# A nanobody against a DUF1540 domain-containing protein

The target, a DUF1540 domain-containing protein from Terrisporobacter: MDTSLRCDATRCIHNNSNYCYAGRISIDGSLADDIDDTYCSTFKEKDYQQFTSSIYGENKLDPTTIQNIKCDAIKCSHNVNKYCTASKIKINSGNASCDMFVEK

The starting nanobody, numbered sequentially along its chain: QVQLQESGGGLVQAGGSLRLSCAASGTSLKRYYVGWYRQAPGKERELVAGIHGRYHADYADSVKSRFTISRDNAKNTVYLQMNSLKPEDTAVYYCAALGLSYSDKDYWGQGTQVTVSS

A model of the two together, with the target as the first chain:
Amino acid sequence: MDTSLRCDATRCIHNNSNYCYAGRISIDGSLADDIDDTYCSTFKEKDYQQFTSSIYGENKLDPTTIQNIKCDAIKCSHNVNKYCTASKIKINSGNASCDMFVEK
Amino acid sequence: QVQLQESGGGLVQAGGSLRLSCAASGTSLKRYYVGWYRQAPGKERELVAGIHGRYHADYADSVKSRFTISRDNAKNTVYLQMNSLKPEDTAVYYCAALGLSYSDKDYWGQGTQVTVSS
């Protein structure tokens, strides 16, 4: 199991046991100069009051990996052409921000 | 120890404007998703607007283009600018700092009344 991408935002529909199953995620933050202005825009809160099967059909069988991240935080030292070069990433529970953000 | 305090509510005529404020003490709001919710009598509480960081805001369809959420991190405060108000916007408005993990504690303000008369 690839453990290099972890996510503490357990209220997200794609989160299972701190892994992401979206298949591909987007990190917003073109203007971000710190962690708190980055945001996983693929985050979607579970809606238990709408029990349609379409919600569950969007998740993949395998955990999302770092190479499946499109990152718009261009001020981050790990960002190369919107790909992330960090060896490990954690998306936090406070705001679904990337904890590995480091300004150039 | 964490406290959220709403202000800026009141009585306003339809078409008018109000600006709600949510000031926090005991924690820094900048690392939280912050949302404005409202509850009218006999209805369930609903999300009106939410903000991630300084730049990422979402809105309920019923208020899109009329309401603007923003934050001022230096003042540890989140705002809701409410324009073109309608009678159906009448509700108690609550701010909330919500964690995105089931193990996180959520913080809610006590609410501020907004009443829109025709």

All structures and outcomes here are computed predictions, and none has been confirmed by experiment.

## CDR2 and the middle of CDR3

When H52Y was applied to CDR2 of the starting design, predicted binding stayed about the same. The binder's His52 had hydrogen-bonded to the target's Tyr39 and Asn95 and rested against Tyr39. Tyrosine gave up those bonds but lay against both residues, so its broader ring may have made up the difference. The swap was not kept.

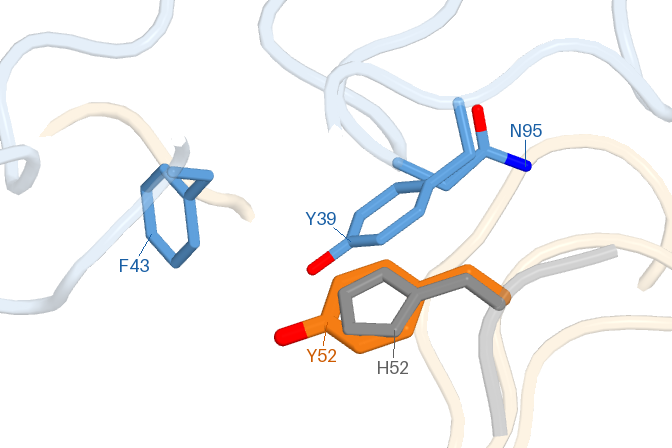
H52Y beside the target's Tyr39, Phe43 and Asn95, with the old side chain gray, the new one orange and target residues blue. Dashes in these pictures mark polar contacts in a single prediction; the discussion ignores those that don't recur across predictions.

The next design combined G53A and R54S in CDR2, and it was predicted to bind far more weakly than the best design so far, still the starting one. The binder's Gly53 had only grazed the target, but its Arg54 had formed salt bridges with the target's Asp33 and Asp37. Serine is too short and lacks the charge to replace them. That was a plausible cause, although the design could not be placed reliably and the added methyl group at position 53 may also have mattered.

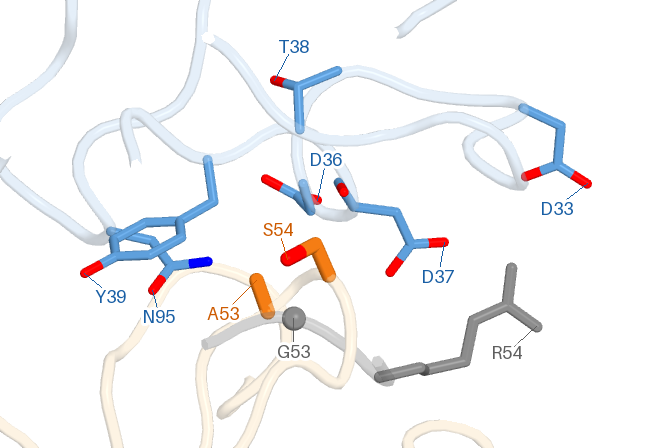
G53A and R54S laid onto the earlier design's pose, near the target's Asp33, Asp36, Asp37, Tyr39 and Asn95.

In terms of predicted binding, the design with H56K in CDR2 and S101F in CDR3 was severely impaired. The binder's His56 had leaned on the target's Tyr39, while its Ser101 had hydrogen-bonded to the target's Thr10. Lysine removed a flat ring, and phenylalanine put a bulky group where a small hydroxyl had been. No dependable model of the complex emerged, and neither swap could be singled out.

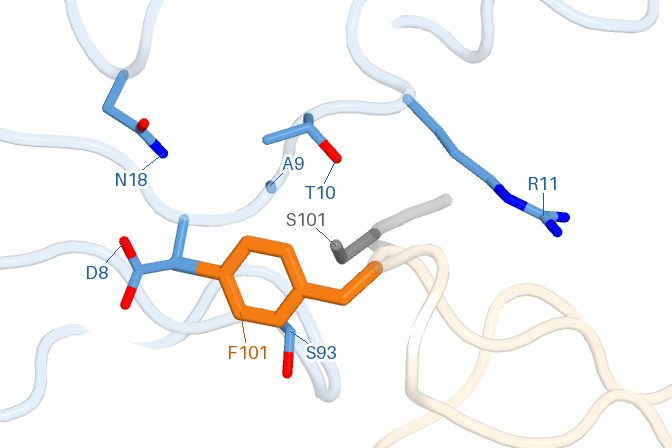
S101F with nearby target residues, including Thr10, Arg11 and Ser93.

The binder bearing L100F in CDR3 performed like the best design so far in the prediction. Its Leu100 had nestled among the target's Ala9, Phe43 and the stretch from Ser93 to Ala96, with backbone hydrogen bonds to Thr10, Arg11 and Ser93. Phenylalanine preserved those bonds and all the packing except that with Gly94. The site apparently accepted a larger nonpolar group without rewarding it, and leucine stayed.

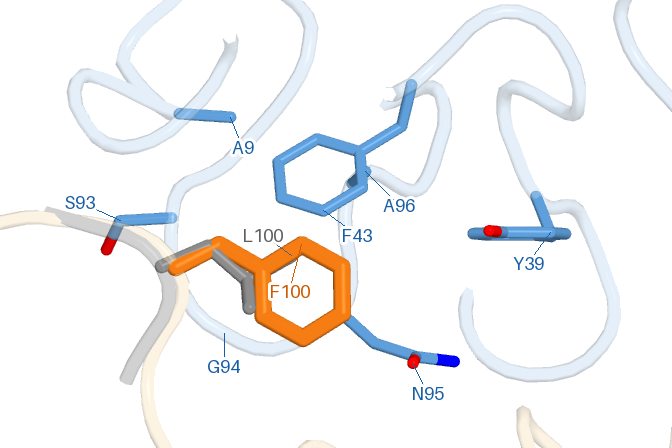
L100F among target residues including Ala9, Phe43, Ser93 and Asn95.

Once S101T was introduced, the nanobody became a much weaker binder in the model. Threonine retains a hydroxyl, yet the hydrogen bond to the target's Thr10 disappeared, and a backbone bond to Arg11 took its place. The binder's Asp104 also lost its hydrogen bond to the target's Ser93. Threonine's extra methyl group branches close to the main chain, and it probably disturbed a closely fitted part of the loop.

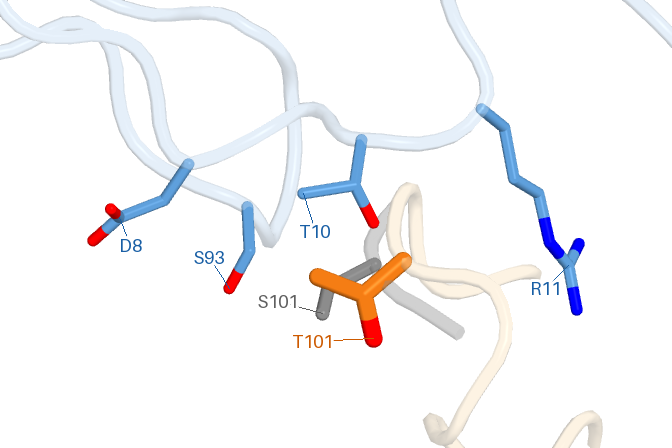
S101T beside the target's Asp8, Thr10, Arg11 and Ser93.

With G53Q in CDR2 and L100N in CDR3 applied together, binding was expected to weaken sharply. Glutamine added bulk where the binder's glycine had just brushed the target's Asp36, Asp37 and Asn95. Asparagine brought a polar amide to the site by the target's Ala9 and Phe43, where it might have shed water without finding a partner. Either could have been costly, and there was no trustworthy pose to distinguish them.

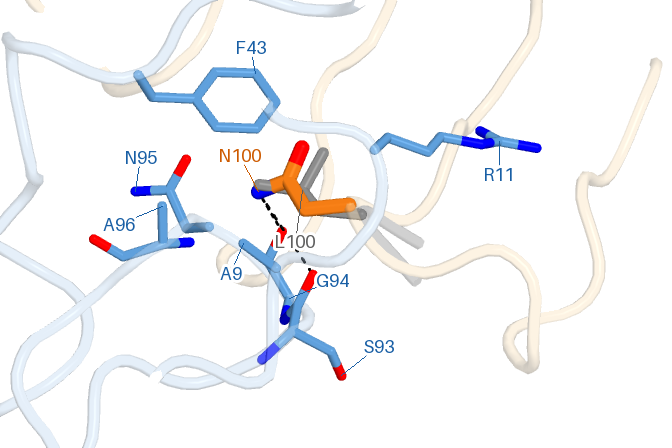
L100N with the target's Ala9, Arg11, Phe43 and Ser93 to Ala96.

S101Y was then evaluated alone, and its predicted binding fell far below that of the best design so far. Tyrosine carries its hydroxyl at the end of a large ring, poorly placed to reproduce serine's bond to the target's Thr10. No reliable binding mode was found. Together with the threonine and phenylalanine designs, this suggested that the binder's position 101 had little room for anything beyond serine.

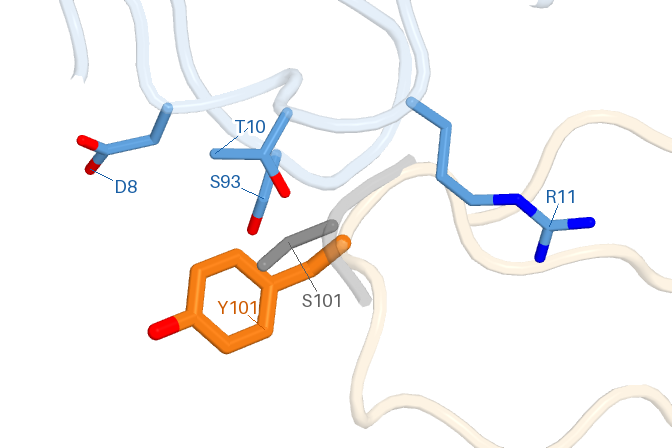
S101Y next to the target's Asp8, Thr10, Arg11 and Ser93.

## Contacts across the three loops

The design pairing R31N in CDR1 with H52I in CDR2 was heavily impaired in computed binding. The binder's Arg31 had made only glancing contact with the target's Asp36, Gly94 and Asn95. At position 52, isoleucine offered neither histidine's hydrogen bonds nor tyrosine's aromatic face for the target's Tyr39. Losing the ring may have mattered, as may losing a positive charge near Asp36, but the placement was too uncertain to say.

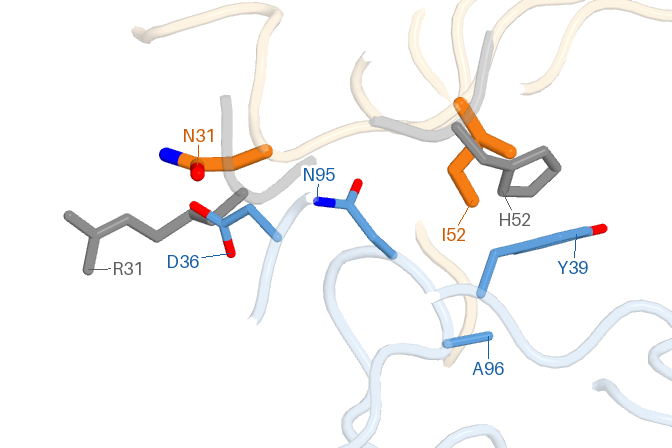
R31N and H52I near the target's Asp36, Tyr39, Asn95 and Ala96.

The binder bearing Y55S in CDR2 and D106Y in CDR3 was predicted to underperform the best design so far by a wide margin. Its Tyr55 had covered the target's Leu31 and Asp37, and its Asp106 had formed a salt bridge with the target's Arg11. Serine could hardly cover the same surface, and tyrosine had no charge to offer. With no convincing pose, the cost could not be divided between them.

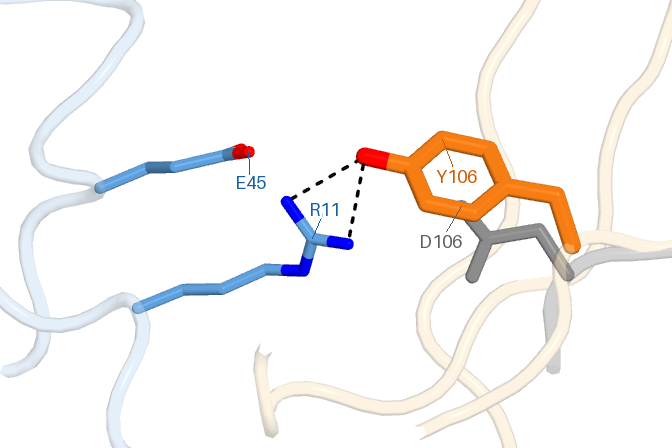
D106Y with the target's Arg11 and Glu45.

## CDR3 along the target's Thr10 and Arg11

Once L100A and Y102D were introduced in CDR3, the nanobody became a tighter binder in the prediction. The binder's Ala100 still touched the target's Ala9 and Phe43. It gave up leucine's packing along Ser93 to Ala96 but added a backbone hydrogen bond to Gly94, and the binder's Ser101 gained backbone bonding and packing with Ser93. Like the tyrosine before it, Asp102 lay against the target's Thr10 and Arg11 and bonded to Thr10 through its backbone, but it also formed a salt bridge with Lys46.

Elsewhere, the backbone bond from the binder's Tyr33 moved from the target's Gly94 to Asn95, and His52 lost its bond to the target's Tyr39. Closer backbone pairing or the new charge pair could each have explained the gain. Both swaps were carried forward in the new best design so far.

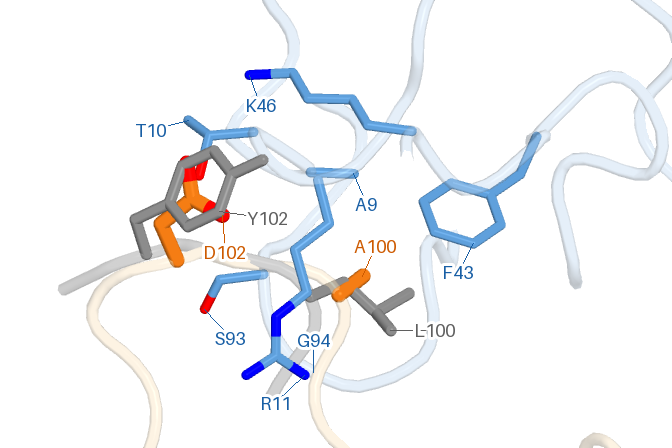
L100A and Y102D with target residues including Ala9, Thr10, Arg11, Phe43 and Lys46.

When D102Y restored the tyrosine, predicted binding was essentially unchanged. The salt bridge to the target's Lys46 vanished while the contacts with Thr10 and Arg11 remained. The binder's His52 regained its bond to the target's Tyr39 and packed against Asn95. Because this design differed from the start only by L100A, it pointed to alanine as the main source of the earlier gain, perhaps by letting the backbones settle closer together. Asp102 was retained.

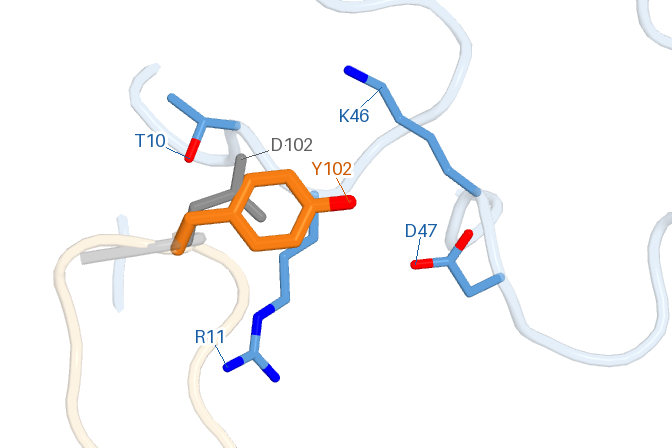
D102Y beside the target's Thr10, Arg11, Lys46 and Asp47.

Evaluated next, the D106E design was expected to bind about as strongly as the best design so far. The binder's Asp106 had paired with the target's Arg11, whereas the longer glutamate held no consistent contact. That salt bridge therefore seemed dispensable, at least while a negative charge remained nearby. The swap was not adopted.

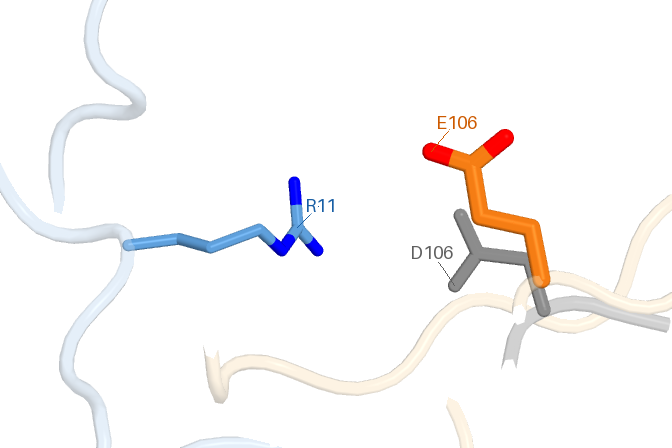
D106E and the target's Arg11.

For the design combining R54L in CDR2 with D102Y, predicted binding was greatly impaired, and no credible pose was obtained. D102Y alone had made little difference, which implicated R54L. Leucine could supply nonpolar bulk, but it could not replace the binder's salt bridges to the target's Asp33 and Asp37.

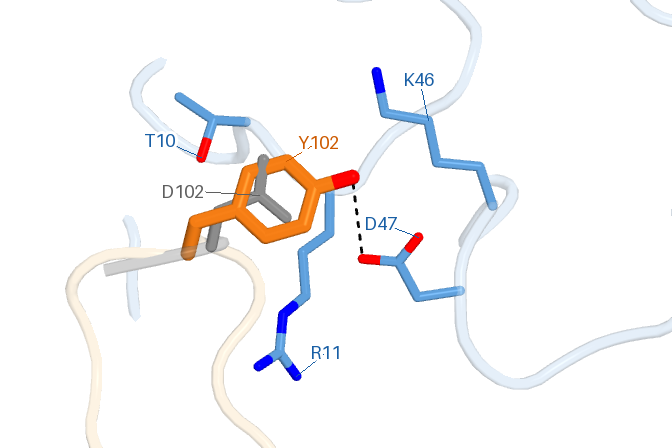
D102Y with the target's Thr10, Arg11, Lys46 and Asp47.

The binder bearing D102R outperformed the best design so far in the model. Arginine gave up the salt bridge to the target's Lys46, kept the other contacts with Thr10 and Arg11, and added a side-chain hydrogen bond to the backbone of Thr10. Its long, hydrogen-donating side chain could reach an acceptor that aspartate and tyrosine had left unused, which apparently outweighed any repulsion from the target's nearby positive charges.

Farther away, the binder's Tyr33 gained packing with the target's Gln50 and a hydrogen bond to the backbone of Phe51, while the framework residue Tyr37 bonded to the backbone of the target's Gln49. These contacts may have contributed, though their link to the swap was unclear. This became the best design so far, carrying Ala100 and Arg102.

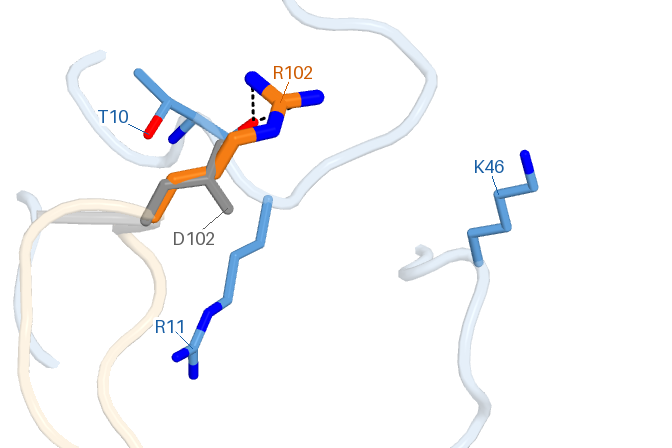
D102R beside the target's Thr10, Arg11 and Lys46.

## The faces toward the target's Phe51, Asn95 and Asp37

Once Y32S in CDR1 and A100G in CDR3 were introduced, predicted binding became much weaker. The binder's position 32 only skimmed the target before and after. Gly100, however, lost alanine's packing with the target's Ala9 and Phe43 and kept a backbone bond only to Ser93.

The pose shifted. The binder gained bonds from Lys30 and Gly53 to the target's Asn95 and from Asp104 to Ser93, but lost the contacts of Tyr33 and Tyr37 with the target's Gln49 to Phe51. Glycine may have left the loop too flexible and the site unfilled, although Tyr32 could also have been supporting the binder's own structure.

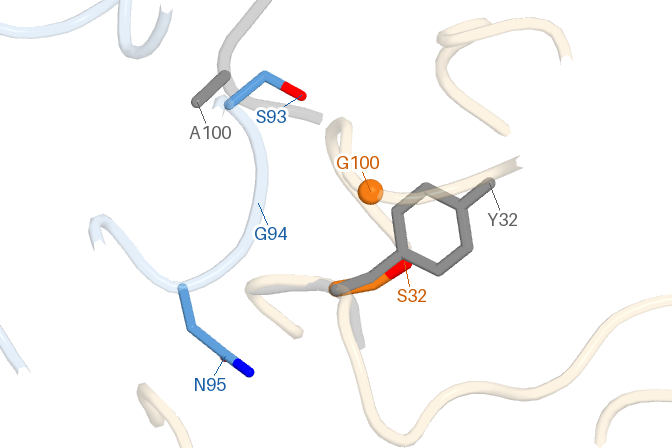
A100G and Y32S near the target's Ser93, Gly94 and Asn95, with the old binder laid onto the new pose.

When G50L was applied to CDR2, the modelled interaction weakened. The binder's Gly50 had lightly touched the target's Phe51, and leucine found no lasting partner. The binder's Tyr33 turned to the target's Phe43, Glu45 and Asn95, and both it and Tyr37 lost their hold on the target's Gln49 to Phe51. Leucine probably occupied space that this target segment needed, so glycine stayed.

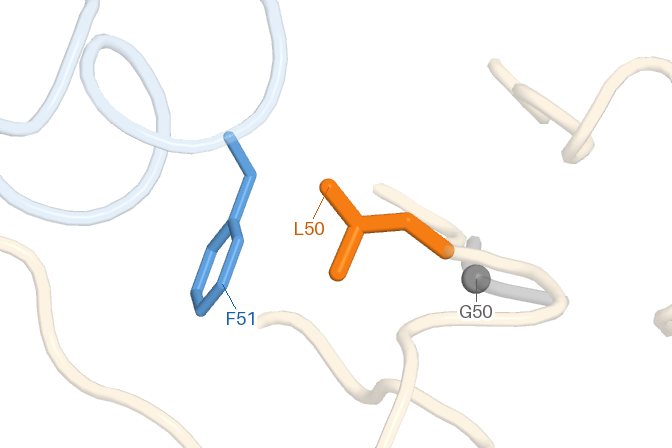
G50L and the target's Phe51.

R54D was evaluated in CDR2, and this design was predicted to bind far more weakly than the best design so far. The binder's salt bridges to the target's Asp33 and Asp37 gave way to a negative charge close to Asp37. The binder's Lys30 switched its salt bridge from the target's Asp36 to Asp37, and Leu98 lost contact with the target's Gln49. Serine, leucine and aspartate had each removed the positive charge at position 54, the likeliest common cause of their poor predictions.

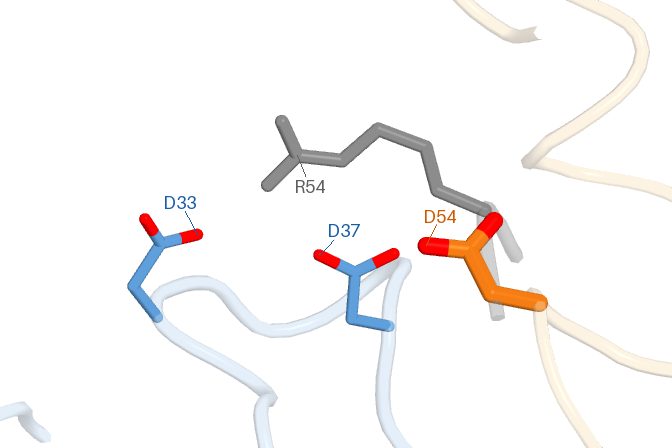
R54D facing the target's Asp33 and Asp37.

## The whole interface

The best design overall differed from the start by L100A and Y102R. It was predicted to bind far better than the starting nanobody, with moderate confidence in the modelled interface.

Its sequence: QVQLQESGGGLVQAGGSLRLSCAASGTSLKRYYVGWYRQAPGKERELVAGIHGRYHADYADSVKSRFTISRDNAKNTVYLQMNSLKPEDTAVYYCAALGASRSDKDYWGQGTQVTVSS

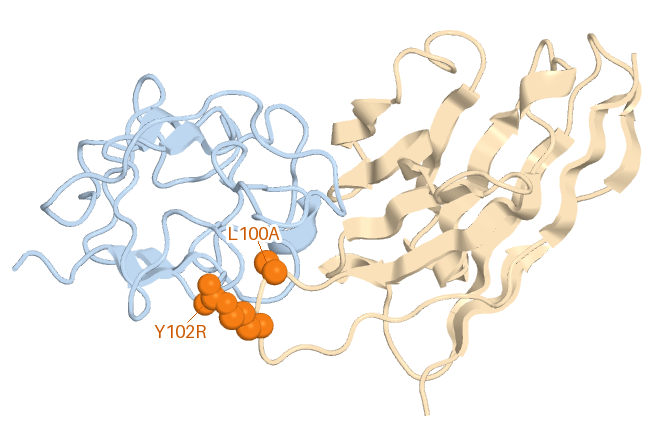
The final complex, with the target pale blue, the binder pale orange and the side chains that differ from the start shown as orange spheres.

Against this target, the predictions favored a CDR3 whose backbone paired closely with the target's Thr10, Arg11, Ser93 and Gly94. In the binder, this called for a small nonpolar alanine at position 100 facing the target's Ala9 and Phe43, a compact serine at 101, and an arginine at 102 able to bond to the target's backbone. Position 106 accepted either acidic residue.

In CDR2, the predictions favored Arg54 against the target's Asp33 and Asp37, histidine or tyrosine at 52 against its Tyr39, and Gly50 leaving room for its Phe51. The binder's Lys30, Tyr33, Tyr37, Tyr55 and His56 also lined the modelled interface, though none was changed alone.

The clearest things to avoid were a neutral or acidic residue at binder position 54, branching or bulk at 101, and a large side chain at 50. Glycine or asparagine at 100 and replacements for Gly53 also appeared in designs with poor predicted binding, but only alongside other swaps.